# Side chains at the interface of a minibinder and a UPF0102 protein

The target was the UPF0102 protein J2S35_001809 from Micrococcaceae.

Target sequence: MGRNQELGAAGEARVATWLEDHGVIVVARNWRGSAGEADIIGDDGVRLRVVEVKTRSSGACGHPLEAIGPEKYQRLWRLGQEFRAGFGQSRDLVVDAAAVSVEQGRLAVEYLADVRP

Starting binder sequence: MGEYTRRMQALLERMEAGDDSAAEDSRLLFLEAKESDASEEEVEEVRAIWREVMIIFIMREFGMYPEEFFAQ

Co-folded model of the target and the binder:
């Protein structure tokens, strides 16, 4: 119970660091809107990026990034629209996915930009 | 001052002068420096300046520091 929550939080923190290493400033984490909660919202100077983070414990064979289903995609998109509308901005918006896995005691990030159902 | 640091400092000056296109240019330069033969020390200098460029950009766009957006 607490271990899974701790792993998920560590995964999100790792993705946040990964994003800044790749030129994306994290502007919000666990941002709550009317349609739910976005794990990370980032800004790369051109687009706002709504990032869904999935963290998996090690030991599972075949860790491909799961596609974001149409309903989850639409919810994340609406969260991004709500975020940018609160500041009166019209920026391009994309939805990204990040998979975090435990590899030899470290958190490894696999990132997919601009994922669509 | 290394070449990448000098170029990034010029982008900070453009951002301070109100040129918002410097945000995208600063990201691209940061990524270029990371893939170059620049020293780790220079890449960290470039990263720090890139963050300054982006913070100015974000403050103008949203009116707040990034981490303040999450306070609710």
């Amino acid at each position: 119970m607490g271990r899974n929550q701790e792993l998920g939080a560590a995964g999100e923190a790792r993705v946040a660091t990964w994003l800044e290493d790749h030129g994306v400033i994290v502007v919000a984490r666990n941002w709550r809107g009317s349609a739910g909660e976005a794990d990370i919202i980032g800004d790369d100077g051109v687009r706002l990026r709504v990032v869904e983070v999935k963290t998996r414990s090690s030991g599972a064979c075949g860790h491909p990034l799961e596609a974001i289903g149409p309903e989850k995609y639409q919810r994340l998109w609406r969260l991004g629209q709500e975020f940018r509308a609160g500041f009166g901005q019209s920026r391009d918006l994309v939805v990204d996915a990040a998979a975090v896995s435990v590899e030899q005691g470290r958190l490894a990030v696999e990132y997919l930009a601009d994922v669509r159902p | 001052m290394g070449e990448y640091t000098r170029r990034m400092q010029a982008l900070l000056e453009r951002m301070e002068a109100g040129d918002d296109s410097a945000a995208e240019d600063s990201r691209l330069l940061f990524l270029e420096a990371k893939e170059s033969d620049a020293s780790e020390e220079e890449v960290e200098e470039v990263r720090a300046i890139w963050r300054e460029v982006m913070i100015i950009f974000i403050m103008r766009e949203f009116g707040m520091y990034p981490e303040e957006f999450f306070a609710q």

All structures and changes in binding described here came from computation, not from measurement.

## The binder's helices 2 and 3 near the target's G23 and G45

The first candidate carried W50N, and its predicted interaction with the target suffered greatly. In the binder's helix 3, W50 had lain across the target's E20, G23, V24 and I25. Asparagine only grazed G23, and the binder's R27 lost its hydrogen bond to that glycine's backbone. A small polar side chain probably could not replace the broad surface of the indole ring.

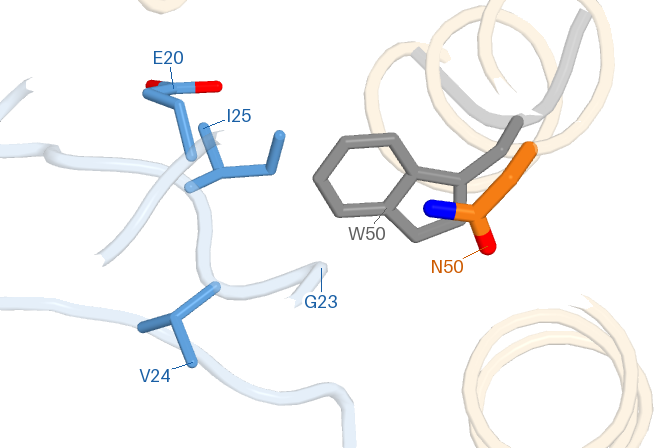
W50N beside the target's E20, G23, V24 and I25, with the old side chain gray, the new one orange and target residues blue. Here and below, any dashes link polar atoms that lie close in one sampled model; the text follows the consensus of the predictions, so the two can differ.

When F30K was modeled, the complex was severely destabilized. The binder's F30, in helix 2, had rested on the target's G23, and the lysine variant could not be placed reliably. Glycine leaves its backbone exposed, which may suit a flat ring better than a flexible, charged chain.

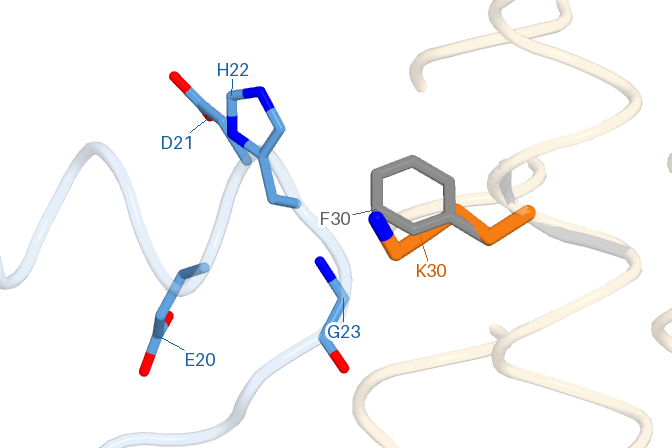
F30K laid onto the earlier design's pose, near the target's E20, D21, H22 and G23.

There was reason to expect that A23Y made binding much weaker. The binder's A23, also in helix 2, had only brushed the target's G45. With tyrosine, no dependable arrangement of the complex emerged, perhaps because the ring had no room. The starting design remained the running best.

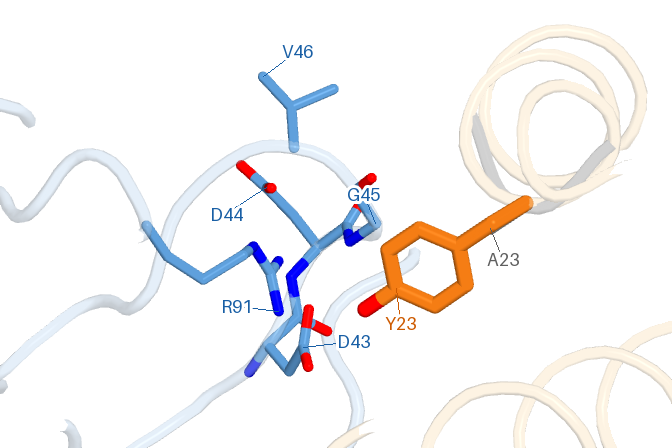
A23Y laid onto the earlier design's pose, near the target's D43, D44, G45, V46 and R91.

## The target's nonpolar side chains L48, F87 and V46

Introducing F62M brought a decline in predicted binding. In the binder's helix 3, F62 had sat against the target's L48, F83 and F87. Methionine kept the phenylalanines but lost L48, and the binder's M54 came away from the target's D43. Being nonpolar was apparently not enough here.

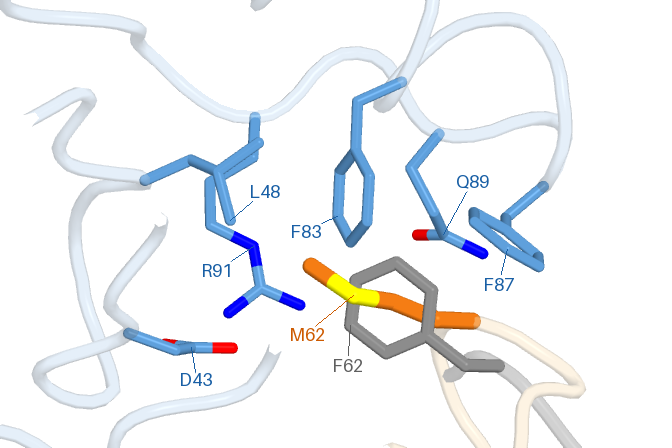
F62M among the target's D43, L48, F83, F87, Q89 and R91.

The substitution E24K made the binder engage the target better in the model. Both glutamate and lysine lay against the target's V46 from the binder's helix 2, so the contacts did not explain the gain. One possibility was that reversing the charge eased repulsion from the target's acidic D43–D44 stretch. This candidate became the running best.

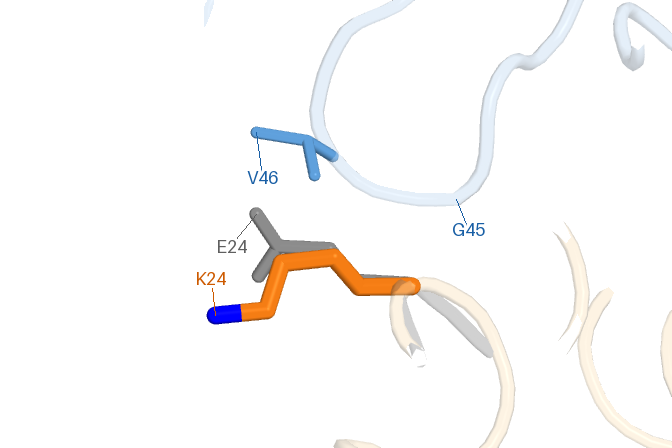
E24K next to the target's G45 and V46.

The predicted interaction between the target and the F62L variant benefited. In the running best, the binder's F62 had touched the target's L48, F83, F87 and Q89, whereas leucine retained only L48 and F87. The binder's R27 gained a salt bridge to the target's D44, while the binder's E61 left the target's Q89.

Unlike methionine, leucine preserved contact with L48, which suggested that fit mattered more than the extent of contact. The design with E24K+F62L became the running best.

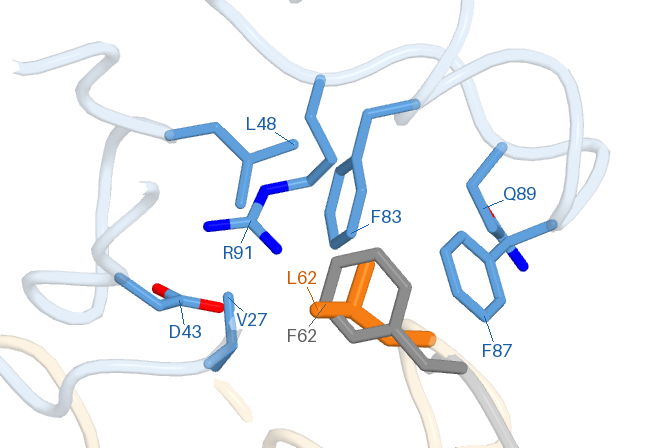
F62L among the target's V27, D43, L48, F83, F87, Q89 and R91.

When K24R was modeled, the stability of the complex was essentially unaffected. Arginine leaned on the target's V46 just as lysine had. Both offer a long chain with a positive tip, consistent with charge mattering more than exact shape here. The running best kept lysine.

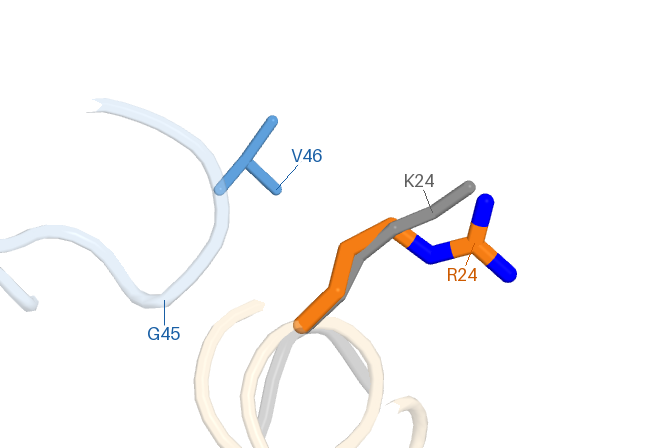
K24R next to the target's G45 and V46.

## The target's G45 loop and V27 strand

A23V could be expected to make binding far weaker. Valine pressed on the target's G45, which alanine had hardly reached. However, the binder's K24 lost the target's V46, R27 lost its salt bridge to the target's D44, and L62 lost the target's L48. The added bulk may have wedged the surfaces apart.

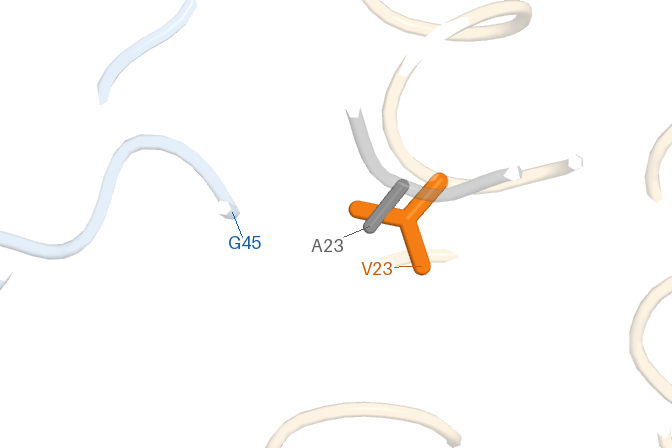
A23V facing the target's G45.

With M64Q came a drop in computed binding. From the loop after the binder's helix 3, M64 had reached the target's V27 and F87, but glutamine held only F87. The binder's R27 salt bridge also went, as did L62's contact with the target's L48. Although similar in length to methionine, glutamine ends in a polar amide that probably suited these nonpolar neighbors poorly.

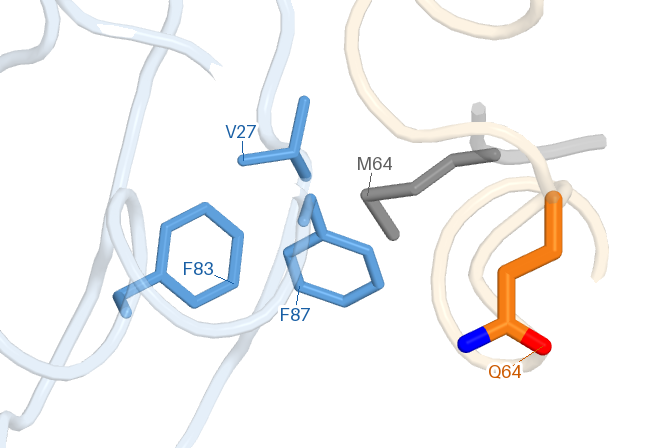
M64Q near the target's V27, F83 and F87.

F70I left the binder predicted to bind about as well as before. In the starting design, F70 in the binder's helix 4 had touched the target's R29, but in the running best it made no consistent contact, and neither did isoleucine. The bridge from the binder's R27 to the target's D44 disappeared here too, so its loss alone seemed insufficient to explain other declines. Phenylalanine stayed.

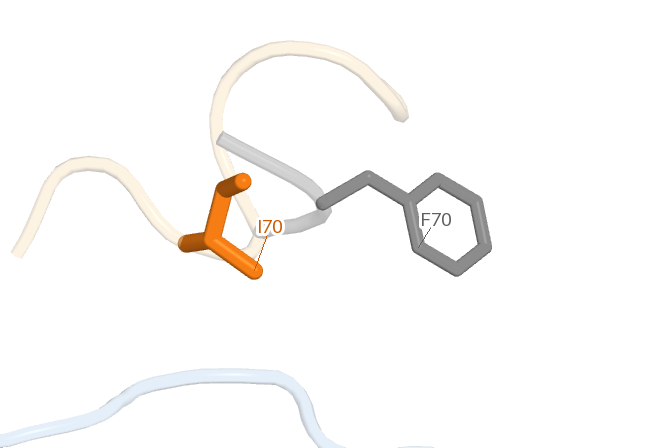
F70I with the old binder laid onto the new pose and no target residue close enough to be drawn.

The modeled interaction between the target and the I58N variant suffered badly. The binder's I58, in helix 3, had nestled against the target's I25, V27 and D43, and with asparagine the binding geometry became uncertain. A polar amide against isoleucine and valine would likely give up water without finding good hydrogen-bond partners.

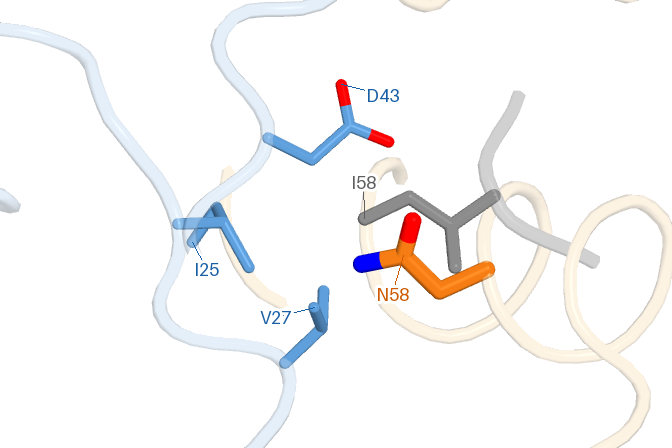
I58N facing the target's I25, V27 and D43.

When A23M was modeled, the complex was strongly destabilized. Methionine made fuller contact with the target's G45 than alanine had. The binder's K34 and M54 gained contacts with the target's D21 and D44, respectively, and its E61 formed a salt bridge with the target's R91. Yet the binder's K24 lost the target's V46, and R27 lost both its packing and its salt bridge with D44.

Aromatic, branched and flexible replacements had now all fared much worse than alanine. Size was the likely common cause, and new contacts did not compensate.

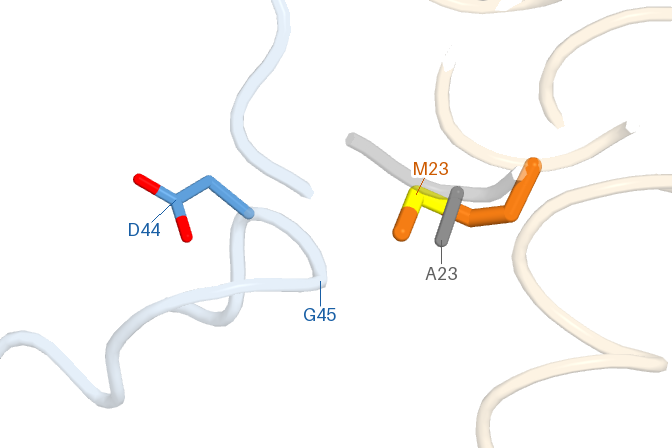
A23M beside the target's D44 and G45.

## The target's helix end, E20 to G23

There was reason to expect much weaker binding from F30L. The binder's F30 had covered the target's G23, whereas the leucine variant yielded no trustworthy placement. Since leucine, like lysine, fared poorly, the site seemed to need the ring's shape as well as its nonpolar character.

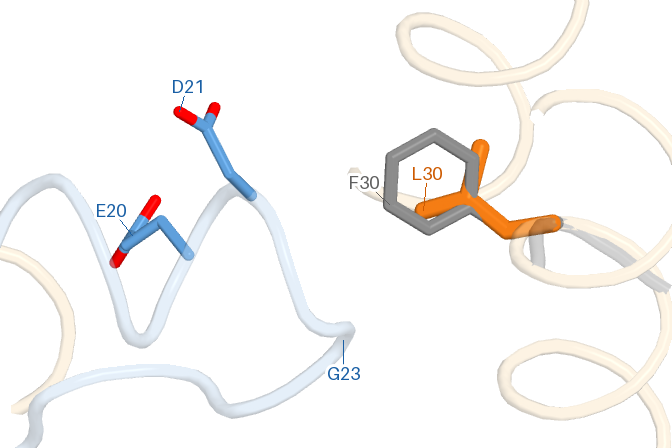
F30L laid onto the earlier design's pose, near the target's E20, D21 and G23.

Introducing R51D gave a steep decline in predicted binding. In the binder's helix 3, R51 had formed a salt bridge with the target's E20. The aspartate variant had no well-defined bound arrangement, plausibly because a short, negative side chain had turned attraction into repulsion.

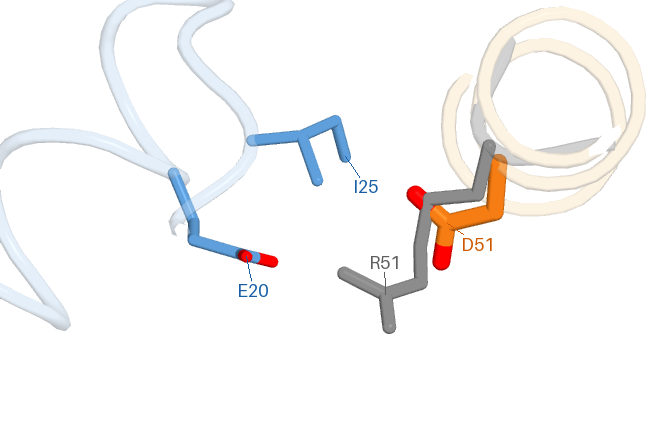
R51D laid onto the earlier design's pose, near the target's E20 and I25.

W50Q made the binder hold the target less well in the model. Glutamine exchanged tryptophan's broad contact with the target's E20, G23, V24 and I25 for a hydrogen bond to the G23 backbone. The binder's R27 lost its own bond to that backbone and its bridge to the target's D44, while the binder's F30 gained contact with the target's D21. The setback was milder than that of asparagine in the starting design, but neither amide appeared to make up for the ring.

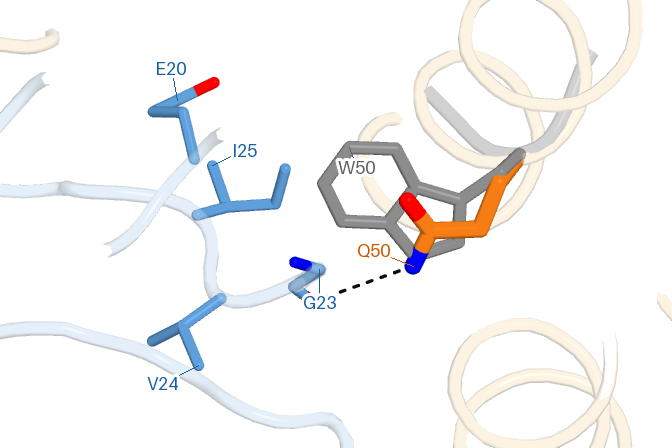
W50Q beside the target's E20, G23, V24 and I25.

For the R51Q variant, the computed interaction with the target suffered heavily. Glutamine merely skimmed the target's E20 and I25, with no salt bridge. The binder's R27 bridge and L62's contact with the target's L48 were also lost. Because even a neutral replacement was costly, arginine's positive charge and reach probably mattered in themselves.

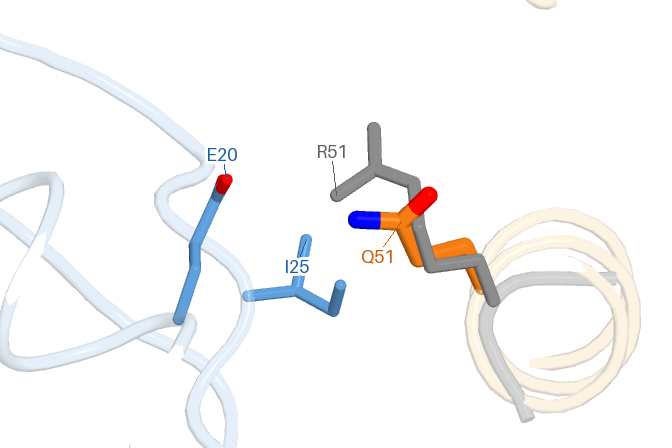
R51Q near the target's E20 and I25.

Modeling R47L greatly destabilized the complex. The binder's R47, a helical turn before R51, had made a salt bridge with the target's D21, and the leucine variant's position on the target was unresolved. Leucine cannot pair with a carboxylate, so this acidic residue presumably needed a charged partner too.

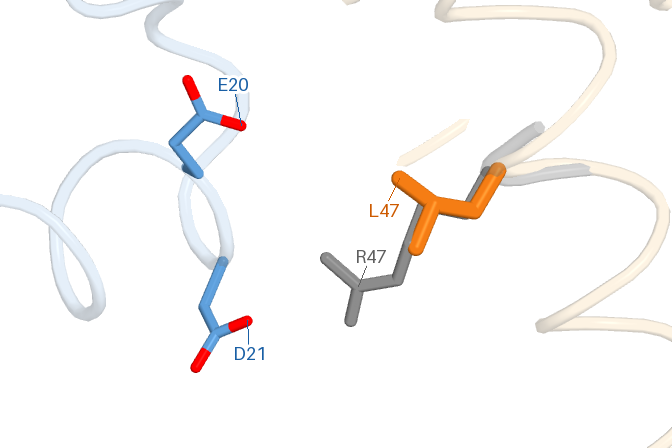
R47L laid onto the earlier design's pose, near the target's E20 and D21.

F30W was expected to make binding far weaker. Tryptophan donated a hydrogen bond to the backbone of the target's E20 but gave up phenylalanine's contact with G23, and the binder's R27 lost its salt bridge. Together with lysine and leucine, this suggested a close fit that even another aromatic ring could not reproduce.

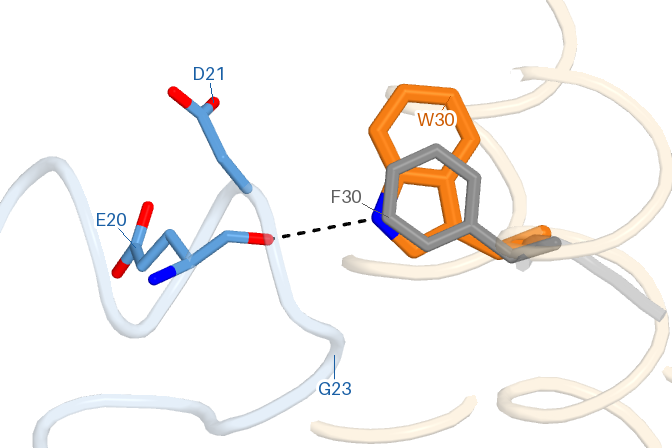
F30W near the target's E20, D21 and G23.

## The interface as a whole

The best design overall carried E24K+F62L. It was predicted to bind far better than the starting design, and its interface was modeled with confidence.

Final binder sequence: MGEYTRRMQALLERMEAGDDSAAKDSRLLFLEAKESDASEEEVEEVRAIWREVMIIFIMRELGMYPEEFFAQ

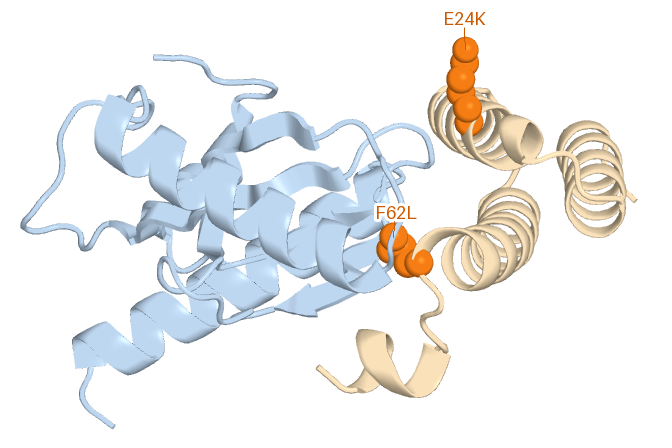
The final complex, with the target pale blue, the binder pale orange and the side chains that differ from the start as orange spheres.

At the target's helix end, the predictions favored arginines at binder positions 47 and 51, paired with the target's D21 and E20. They also favored specific rings against the target's G23: phenylalanine at binder position 30 and tryptophan at 50. The binder's R27 bonded to the backbone there and bridged to the target's D44, although its role was never tested directly.

Along the target's I25, V27, L48 and F87, the predictions favored well-fitted nonpolar side chains: isoleucine at binder position 58, leucine at 62 and methionine at 64. Near the target's G45 and V46, they favored a small alanine at binder position 23 and either lysine or arginine at 24. Binder position 70 tolerated isoleucine.

The changes to avoid, by these predictions, were extra bulk at binder position 23, polar amides at 50, 58 or 64, methionine at 62, replacement of F30 and removal of either arginine facing the target's acidic helix end.